Mutating a minibinder against the chemotaxis protein CheZ

The target is the chemotaxis protein CheZ from Acidithiobacillus.

Target sequence: MTSGSSGDLLGGTENLLREGLRRLGASAELSGAHQPLREALELTGKQTLATIAYVEHGQALLRDLRQGNIPADSAYDELEAVFRQIVASQQGQDLAGQRLQQALALLQMVEHRIRLLLADAGVAAPTDVNDTQADTVAMGQDDVDAILRDLGI

Starting binder: SSSKEVKKAAKELKKVVKDPTSSLKDIRKAYIKLRKAQEKEIDESFKEIDKLLKSGKVTPLEAILMIIKVWKNTLINIAQVHAIL

Predicted starting complex, target first:
Amino acid sequence: MTSGSSGDLLGGTENLLREGLRRLGASAELSGAHQPLREALELTGKQTLATIAYVEHGQALLRDLRQGNIPADSAYDELEAVFRQIVASQQGQDLAGQRLQQALALLQMVEHRIRLLLADAGVAAPTDVNDTQADTVAMGQDDVDAILRDLGI
Amino acid sequence: SSSKEVKKAAKELKKVVKDPTSSLKDIRKAYIKLRKAQEKEIDESFKEIDKLLKSGKVTPLEAILMIIKVWKNTLINIAQVHAIL
Repeated sequence: MTSGSSGDLLGGTENLLREGLRRLGASAELSGAHQPLREALELTGKQTLATIAYVEHGQALLRDLRQGNIPADSAYDELEAVFRQIVASQQGQDLAGQRLQQALALLQMVEHRIRLLLADAGVAAPTDVNDTQADTVAMGQDDVDAILRDLGI
Repeated sequence: SSSKEVKKAAKELKKVVKDPTSSLKDIRKAYIKLRKAQEKEIDESFKEIDKLLKSGKVTPLEAILMIIKVWKNTLINIAQVHAIL
């Protein structure tokens, strides 16, 4: 199930980020943004721990080969597989780094536009949130949704 | 605070990675501690934002901005950890 060449770990993280932002634009529910962030952190942690485990496995194979505890043919085959997994992991991390920088740039643009909205709201109109709290929430969400659409989310 | 715990765990991970006498097991332990601190920081941040929003101390738009900042800080921390390893 997990073997389908989607080694794009932070591609998956970018998708989770975009989903979290979309949910914020559509709703004020905190769970809309909380869970995708937790999942993104878990996803990156899973890959990192797997990479460490591959290196440890390779070290164990080298110790066993040096000690004569496993056949050389088996050790070479397993070491080749370990090295391929490490290389694949590093290639995924380089691509994930690029997508992470793109996600950070997107968040900075969204943050900037929201700050402009807050500044305009503080200057242009009296803040009477007691009057229509539901309308105020819908207005803020509509503004965020518009920002996200302008940015291609 | 949990933000200080994340910074402390990140500093410890960097120290362990740079120490040539450290084992990969030491690196794994330090990394897991960092990830748990990050998870705690995220959970506490969302709880605080929810508390401020429900008590009326922040507007909904301000709460959304705070959530964006939590996302941004988390991704920055992930990038910094990636650079260490």

All the structures and binding outcomes here were computed, and none was measured in an experiment.

The first variant combined R28N, Y31E, I42A and I49F in the binder's second helix. R28 had formed a salt bridge with target E56, and Y31 had lain against target G45, T48 and L49, hydrogen bonding to T48. I42 had touched target L37 and R38, while I49 only grazed L30. The variant ranked far worse, and no reliable bound structure emerged. Losing a salt bridge, an aromatic ring and hydrophobic bulk together was probably too much, though the blame cannot be divided.

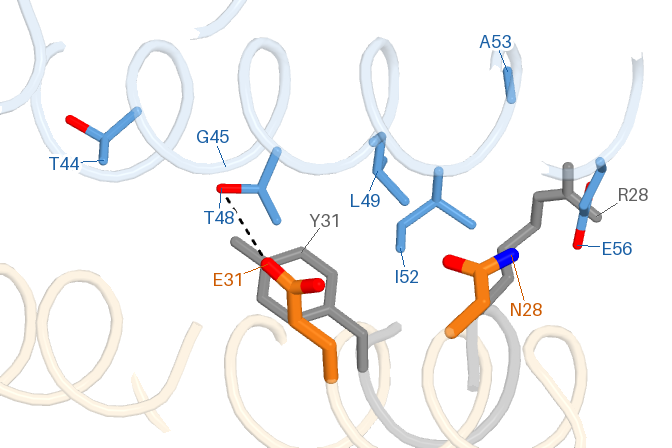
Y31E and R28N near target T48, L49 and E56, with old side chains in gray, new ones in orange and target residues in blue. Throughout, dashed lines are the polar contacts of just the one model drawn; the discussion ignores those that don't recur across predictions.

With the starting sequence still the working design, W71A, T74S and L75I went into the third helix. Binder W71 had nestled among target L17, G20, A33, P36, L37 and L107, hydrogen bonding to the A33 backbone. T74 had touched target L37, and L75 had touched L104. Computed binding went down sharply. A71 reached only L37, S74 had no stable partner, and I75 met L100. The missing indole is the obvious suspect, since alanine can neither fill its space nor replace its hydrogen bond, but it was not tested alone.

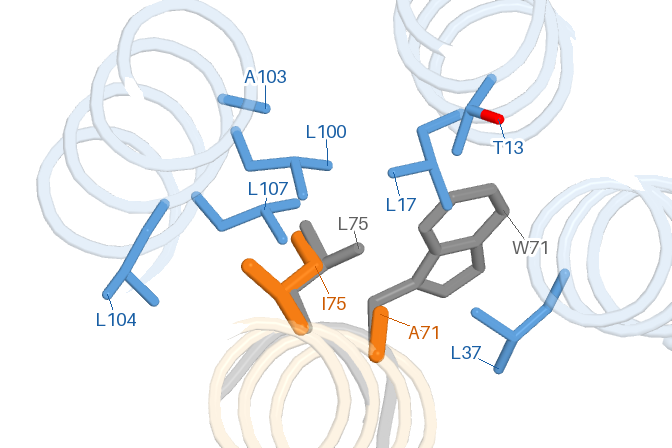
W71A and L75I with target L17, L37, L100, L104 and L107.

I64F enlarged a third-helix residue that had only skimmed target L24, I114 and V144. The mutation was predicted to be tolerated, with no real gain, and was not kept. The ring settled against those residues and also target L21 and V110. This hydrophobic patch apparently had room for it, but more contact did not mean a better rank.

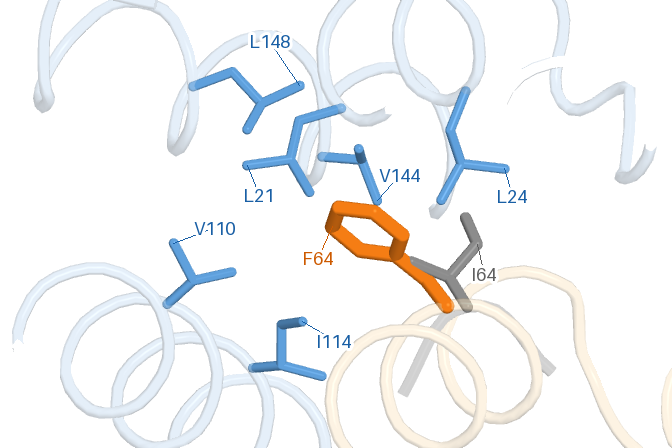
I64F among target L21, L24, V110, I114 and V144.

Next came I42L, D43Y, F46V and P60M. Binder I42 had leaned on target L37 and R38, D43 had made a hydrogen bond to H34 and a salt bridge to R38, F46 had covered A33 and H34, and P60 had touched V137. The variant ranked about the same and was set aside. The binder shifted, putting L42 against target L9, Y43 against T2 and L9, V46 faintly against T13, and M60 against G20 and R23. New contacts may have offset the lost ones, so this did not show that the old residues were dispensable in the original pose.

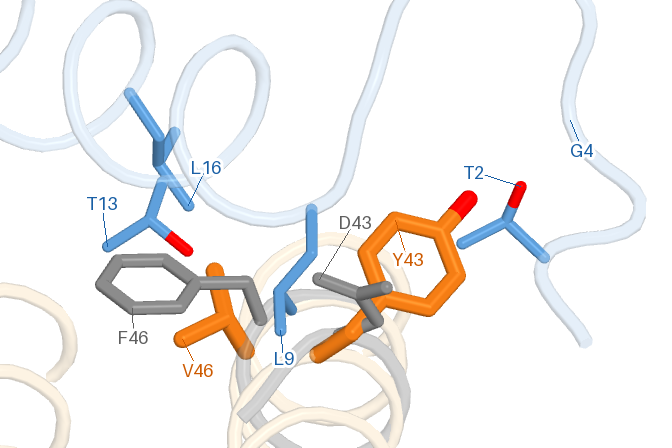
D43Y and F46V near target T2, L9 and T13, with the old binder overlaid on the new pose.

L24Y, I32V and L85E were tried together. Binder L24 had rested on target V55, E56 and Q59, I32 had contacted L49, and the terminal L85 had brushed T48. This set ranked worse. The pose moved, with Y24 keeping the same partners, V32 hardly reaching L49, and E85 lying against T48. A bulkier residue at 24 and a shorter one at 32 may have seated the second helix less well.

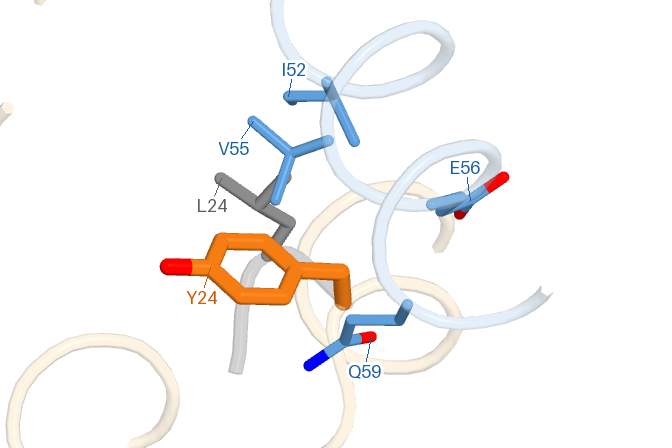
L24Y beside target I52, V55, E56 and Q59.

L65E put a charge on the third helix where leucine had touched target E111, I114 and R115. Computed binding was essentially unchanged, and the leucine stayed. E65 formed a salt bridge with R115 and contacted I114 and L118, while binder Y31 lost its hydrogen bond to target T48. The new ion pair may merely have repaid the cost of placing a carboxylate beside hydrophobic residues.

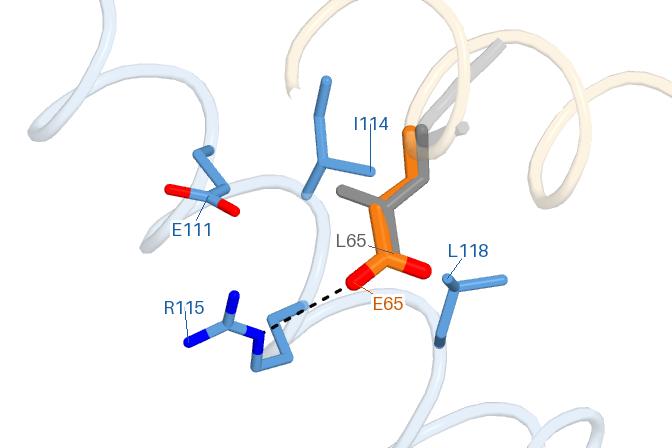
L65E with target E111, I114, R115 and L118.

I67V trimmed a methyl group from a third-helix residue that had contacted target L24 and L30. It was predicted to be advantageous and became part of the working design. V67 retained only L24, but binder I49 now reached target L30, I64 reached I114, and W71 reached T13. The smaller side chain plausibly let its neighbors settle closer.

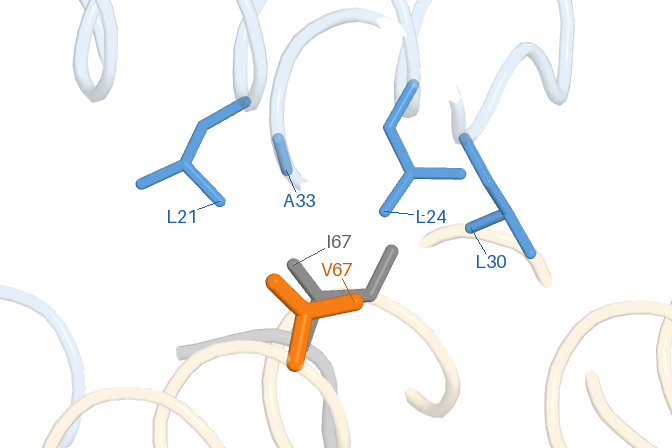
I67V near target L21, L24, L30 and A33.

On that background came Q38M, L65Y and V67K. Binder Q38 had touched target L41, L65 had touched E111, I114 and R115, and V67 had touched L24. The combination was predicted to be severely damaging. M38 kept L41, and Y65 extended to target L118 and P126 and hydrogen bonded to R115. K67 stayed on L24 and hydrogen bonded to the A28 backbone, but binder I49 and D50 lost target L30. A long, charged lysine in a spot that had favored valine is a plausible cause, though not an isolated one.

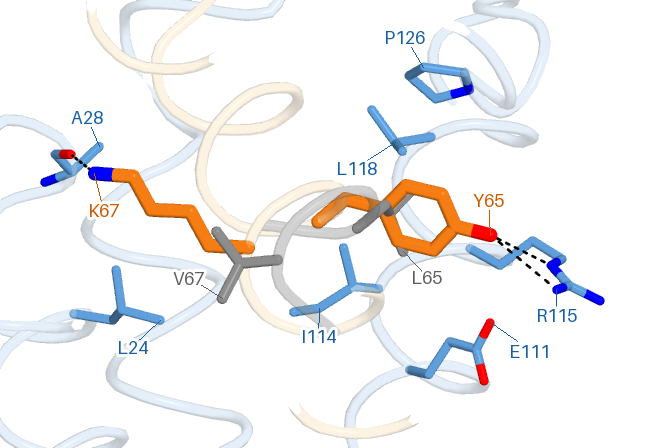
L65Y and V67K with target L24, A28, E111, I114 and R115.

D43Q altered only the binder aspartate that hydrogen bonded to target H34 and paired with R38. Computed binding fell steeply. Q43 found no lasting partner, and binder E39 and I42 also lost contact with R38. The carboxylate probably held that arginine in place for its neighbors. The earlier variant with tyrosine here had held its rank, but with other mutations and a different pose.

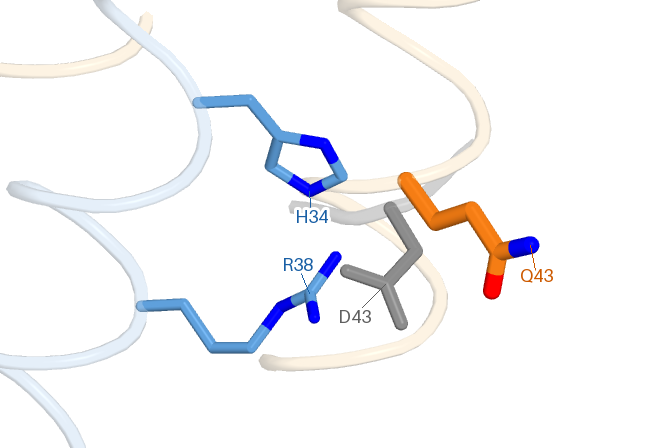
D43Q beside target H34 and R38.

Another variant carried I42F, D43Y, F46M and L75H. Binder I42 had contacted target L37 and R38, D43 had bonded to H34 and R38, F46 had covered L30, A33 and H34, and L75 had lain against L100 and L104. It ranked far worse, with no trustworthy pose to inspect. Presumably it suffered from losing the aspartate while placing a polar histidine against leucines, with no alternative fit to compensate.

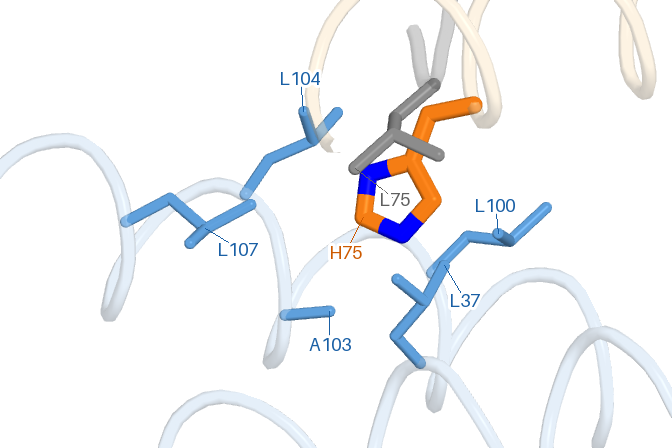
L75H near target L37, L100, L104 and L107.

Y31Q, D43N, L65N and I76N introduced amides along both contacting helices. Binder Y31 had covered target G45, T48 and L49, D43 had engaged H34 and R38, L65 had met E111, I114 and R115, and I76 had touched L104. Computed binding dropped heavily, and the complex could not be modelled with confidence. Amides would supply neither the hydrophobic surface nor the negative charge that had been removed.

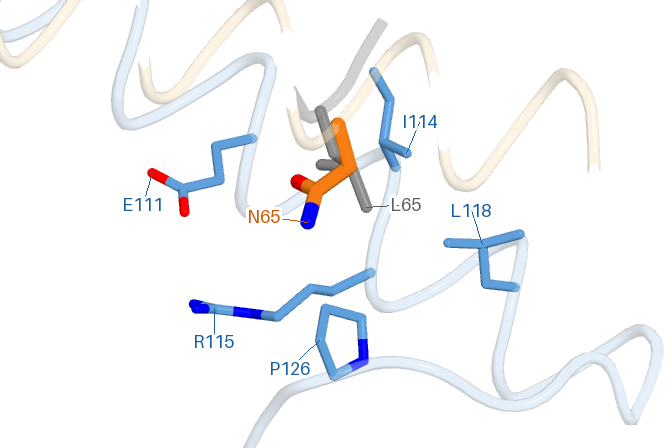
L65N near target E111, I114, R115 and L118.

I78Q replaced a third-helix isoleucine that had sat against target L41, T44 and L100. The mutation was predicted to be very damaging. Q78 kept L41 and gained a hydrogen bond to T44, but no longer reached L100. That bond was evidently poor compensation for putting a polar group between the target's leucines.

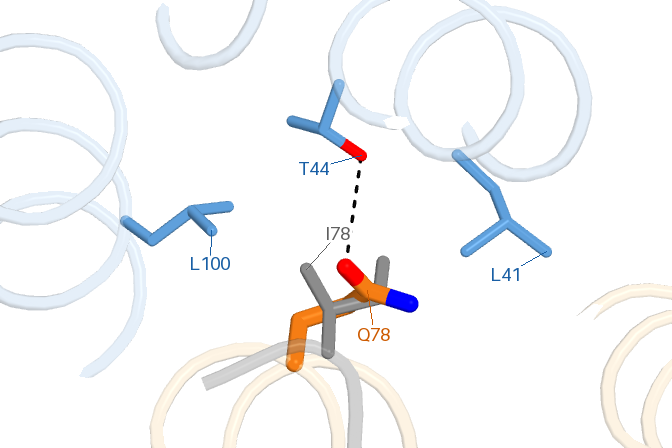
I78Q with target L41, T44 and L100.

L65Y, I68T, L75I and A79L all lay in the third helix. Binder L65 had touched target E111, I114 and R115, and I68 had touched L107, V110 and E111. L75 had contacted L100 and L104, while A79 just grazed Q101. Computed binding went up substantially, and all four mutations entered the working design. Y65 lay against E111 and I114, T68 against L107 and E111, and I75 kept the leucine's partners. L79 reached L100, so filling space left by alanine may have helped, although no mutation can take sole credit. L65Y and L75I had both appeared in poorly ranked variants, which shows how companions can mask a usable mutation.

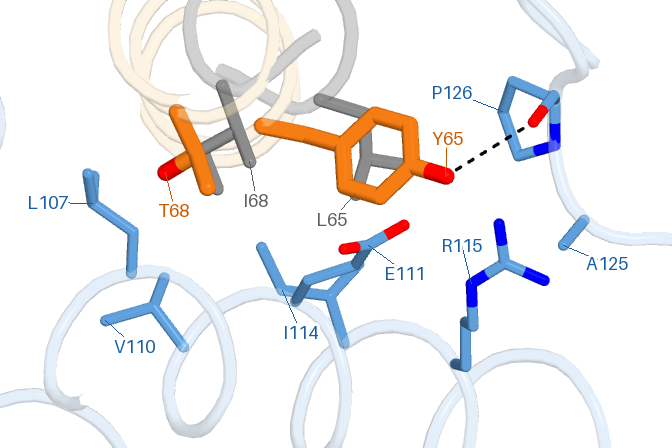
L65Y and I68T near target L107, V110, E111 and I114.

Y31F, I64F and M66L followed. Binder Y31 had covered target G45, T48 and L49 with a hydrogen bond to T48, I64 had touched L24, and M66 had no consistent partner. The variant ranked worse. F31 kept the packing without the bond, F64 spread into the patch around target L21, I114 and V144, and L66 reached P126 and V129. Meanwhile binder K72 lost target L107 and E111, and L53 lost L30. Since I64F had been neutral earlier, the cost may lie in the missing hydroxyl, in L66, or in crowding on the new background.

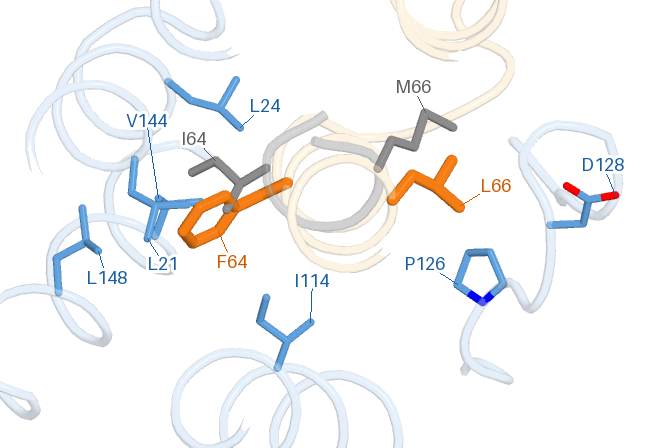
I64F and M66L with target L21, L24, I114, P126 and V144.

L53W enlarged a second-helix residue that had rested on target L30, in a loop. It ranked far worse. W53 still touched L30 and gained no partners, while the distant binder I78 lost target L100. The indole may have been too bulky for this edge, but the contacts hardly explain so large a drop.

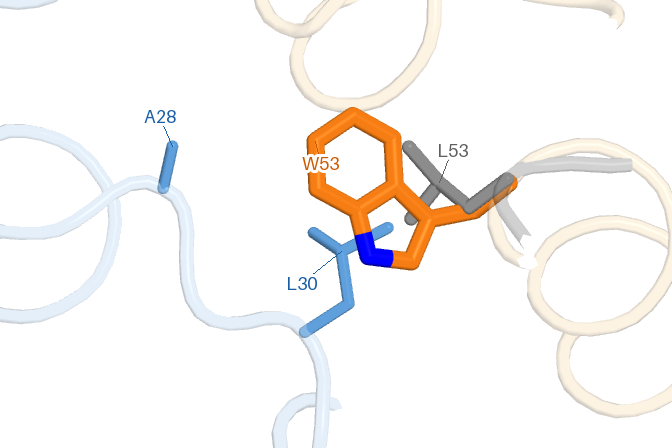
L53W near target A28 and L30, with the old binder overlaid on the new pose.

K25R swapped one positive residue for another in the second helix, where lysine had made only glancing contact with target E56. Computed binding went down. Arginine engaged E56 no better, and binder D50 lost target L30. These small changes offer no clear explanation.

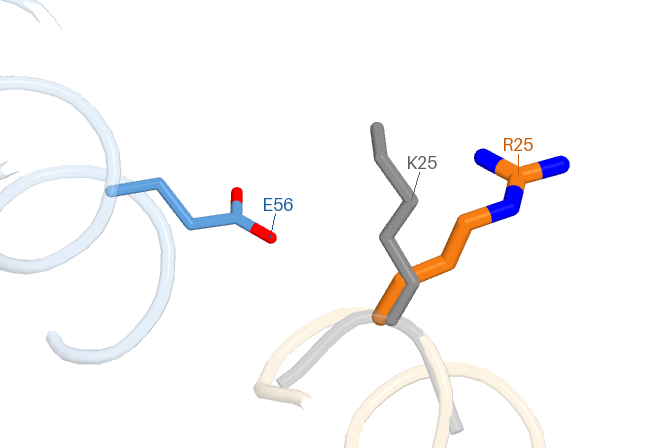
K25R beside target E56.

T59V changed a residue in the loop before the binder's third helix that had no regular contact with the target. It was predicted to be damaging. V59 touched target S27 and the pose shifted, with binder F46 leaving target A33, and D50 and L53 leaving L30. Threonine often caps the start of a helix, so losing its hydroxyl may have disturbed the binder's own geometry.

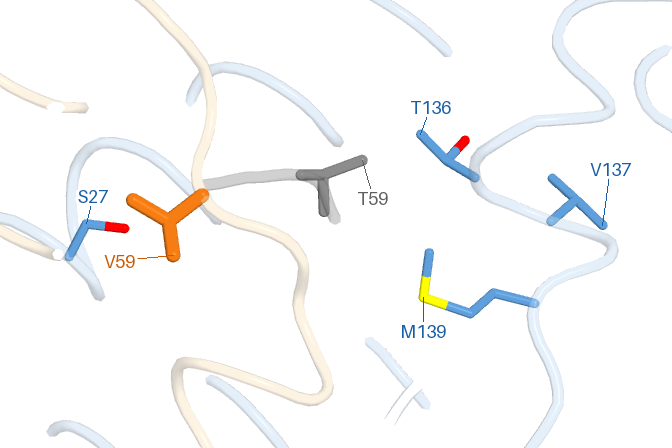
T59V near target S27, T136, V137 and M139.

L24I, R35D and E48T were combined in the second helix. Binder L24 had contacted target V55, E56 and Q59, R35 had lain on L41 and hydrogen bonded to T44, and E48 had no stable partner. This variant ranked better and became the working design. I24 added target I52 to its contacts, D35 only brushed L41 and G45, and T48 stayed clear of the target. Binder E39 gained a salt bridge with target R38. A snugger fit at 24 or less positive charge near R38 could each have contributed.

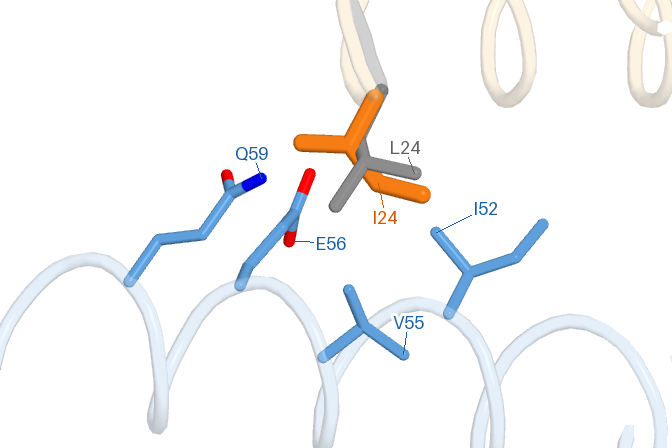
L24I with target I52, V55, E56 and Q59.

L79Y replaced the binder leucine lying against target G97 and L100. Computed binding declined sharply, so the leucine stayed. Y79 kept those partners, added Q101, and hydrogen bonded to the backbone of G97 and Q101. The large ring may have fitted poorly against the target helix despite the new bonds.

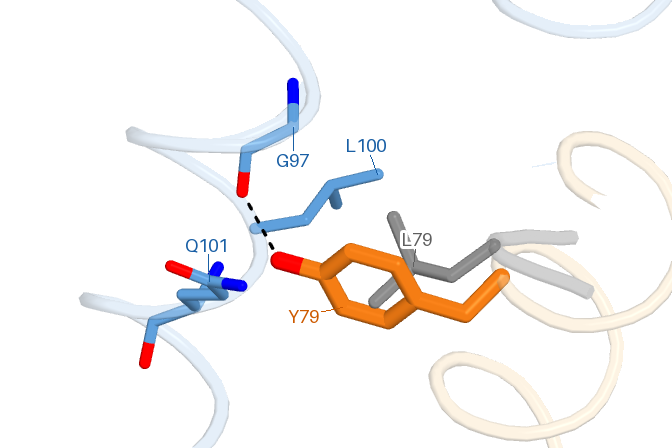
L79Y beside target G97, L100 and Q101.

The best design overall therefore carried L24I, R35D, E48T, L65Y, I67V, I68T, L75I and A79L. It ranked far better than the start, with a confidently predicted interface.

Final binder: SSSKEVKKAAKELKKVVKDPTSSIKDIRKAYIKLDKAQEKEIDESFKTIDKLLKSGKVTPLEAIYMVTKVWKNTIINILQVHAIL

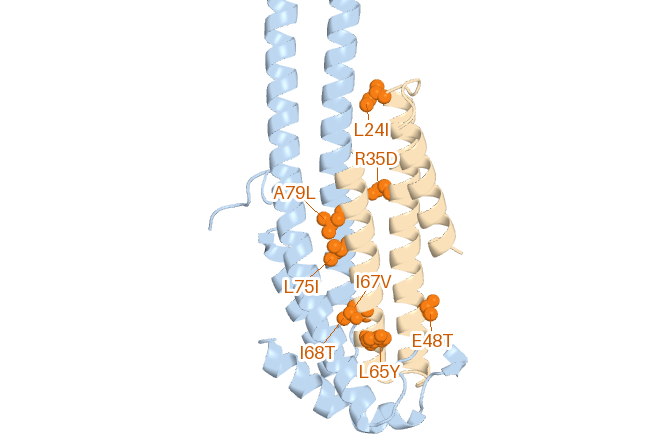
The final complex, with the target in pale blue, the binder in pale orange and side chains that differ from the start as orange spheres.

The predictions favor a binder that lays two helices along the target's leucine-rich surface. On the third helix, they favor tryptophan at 71 against target L17, P36 and L37, a small valine at 67 against L24, and aliphatic residues at 75, 78 and 79 around L100. Y65 and T68 suited the region around target L107, E111 and I114, with support only as part of a group. On the second helix, the best model placed I24 by target I52 and V55, Y31 over T48 and L49, and I42, F46 and L53 along the stretch from L30 to R38.

The favored charges are complementary ones, above all binder D43 facing target H34 and R38. In the final model, binder E39 also paired with target R38, R28 with E56, and K69 and K72 with E111. The predictions argue against neutralizing D43 in this pose, putting glutamine at 78, placing large aromatics at 53 or 79, or changing T59 to valine or K25 to arginine. Extra contacts and hydrogen bonds alone often failed to improve computed binding, and side chains that matched the size and polarity of their site tended to fare better.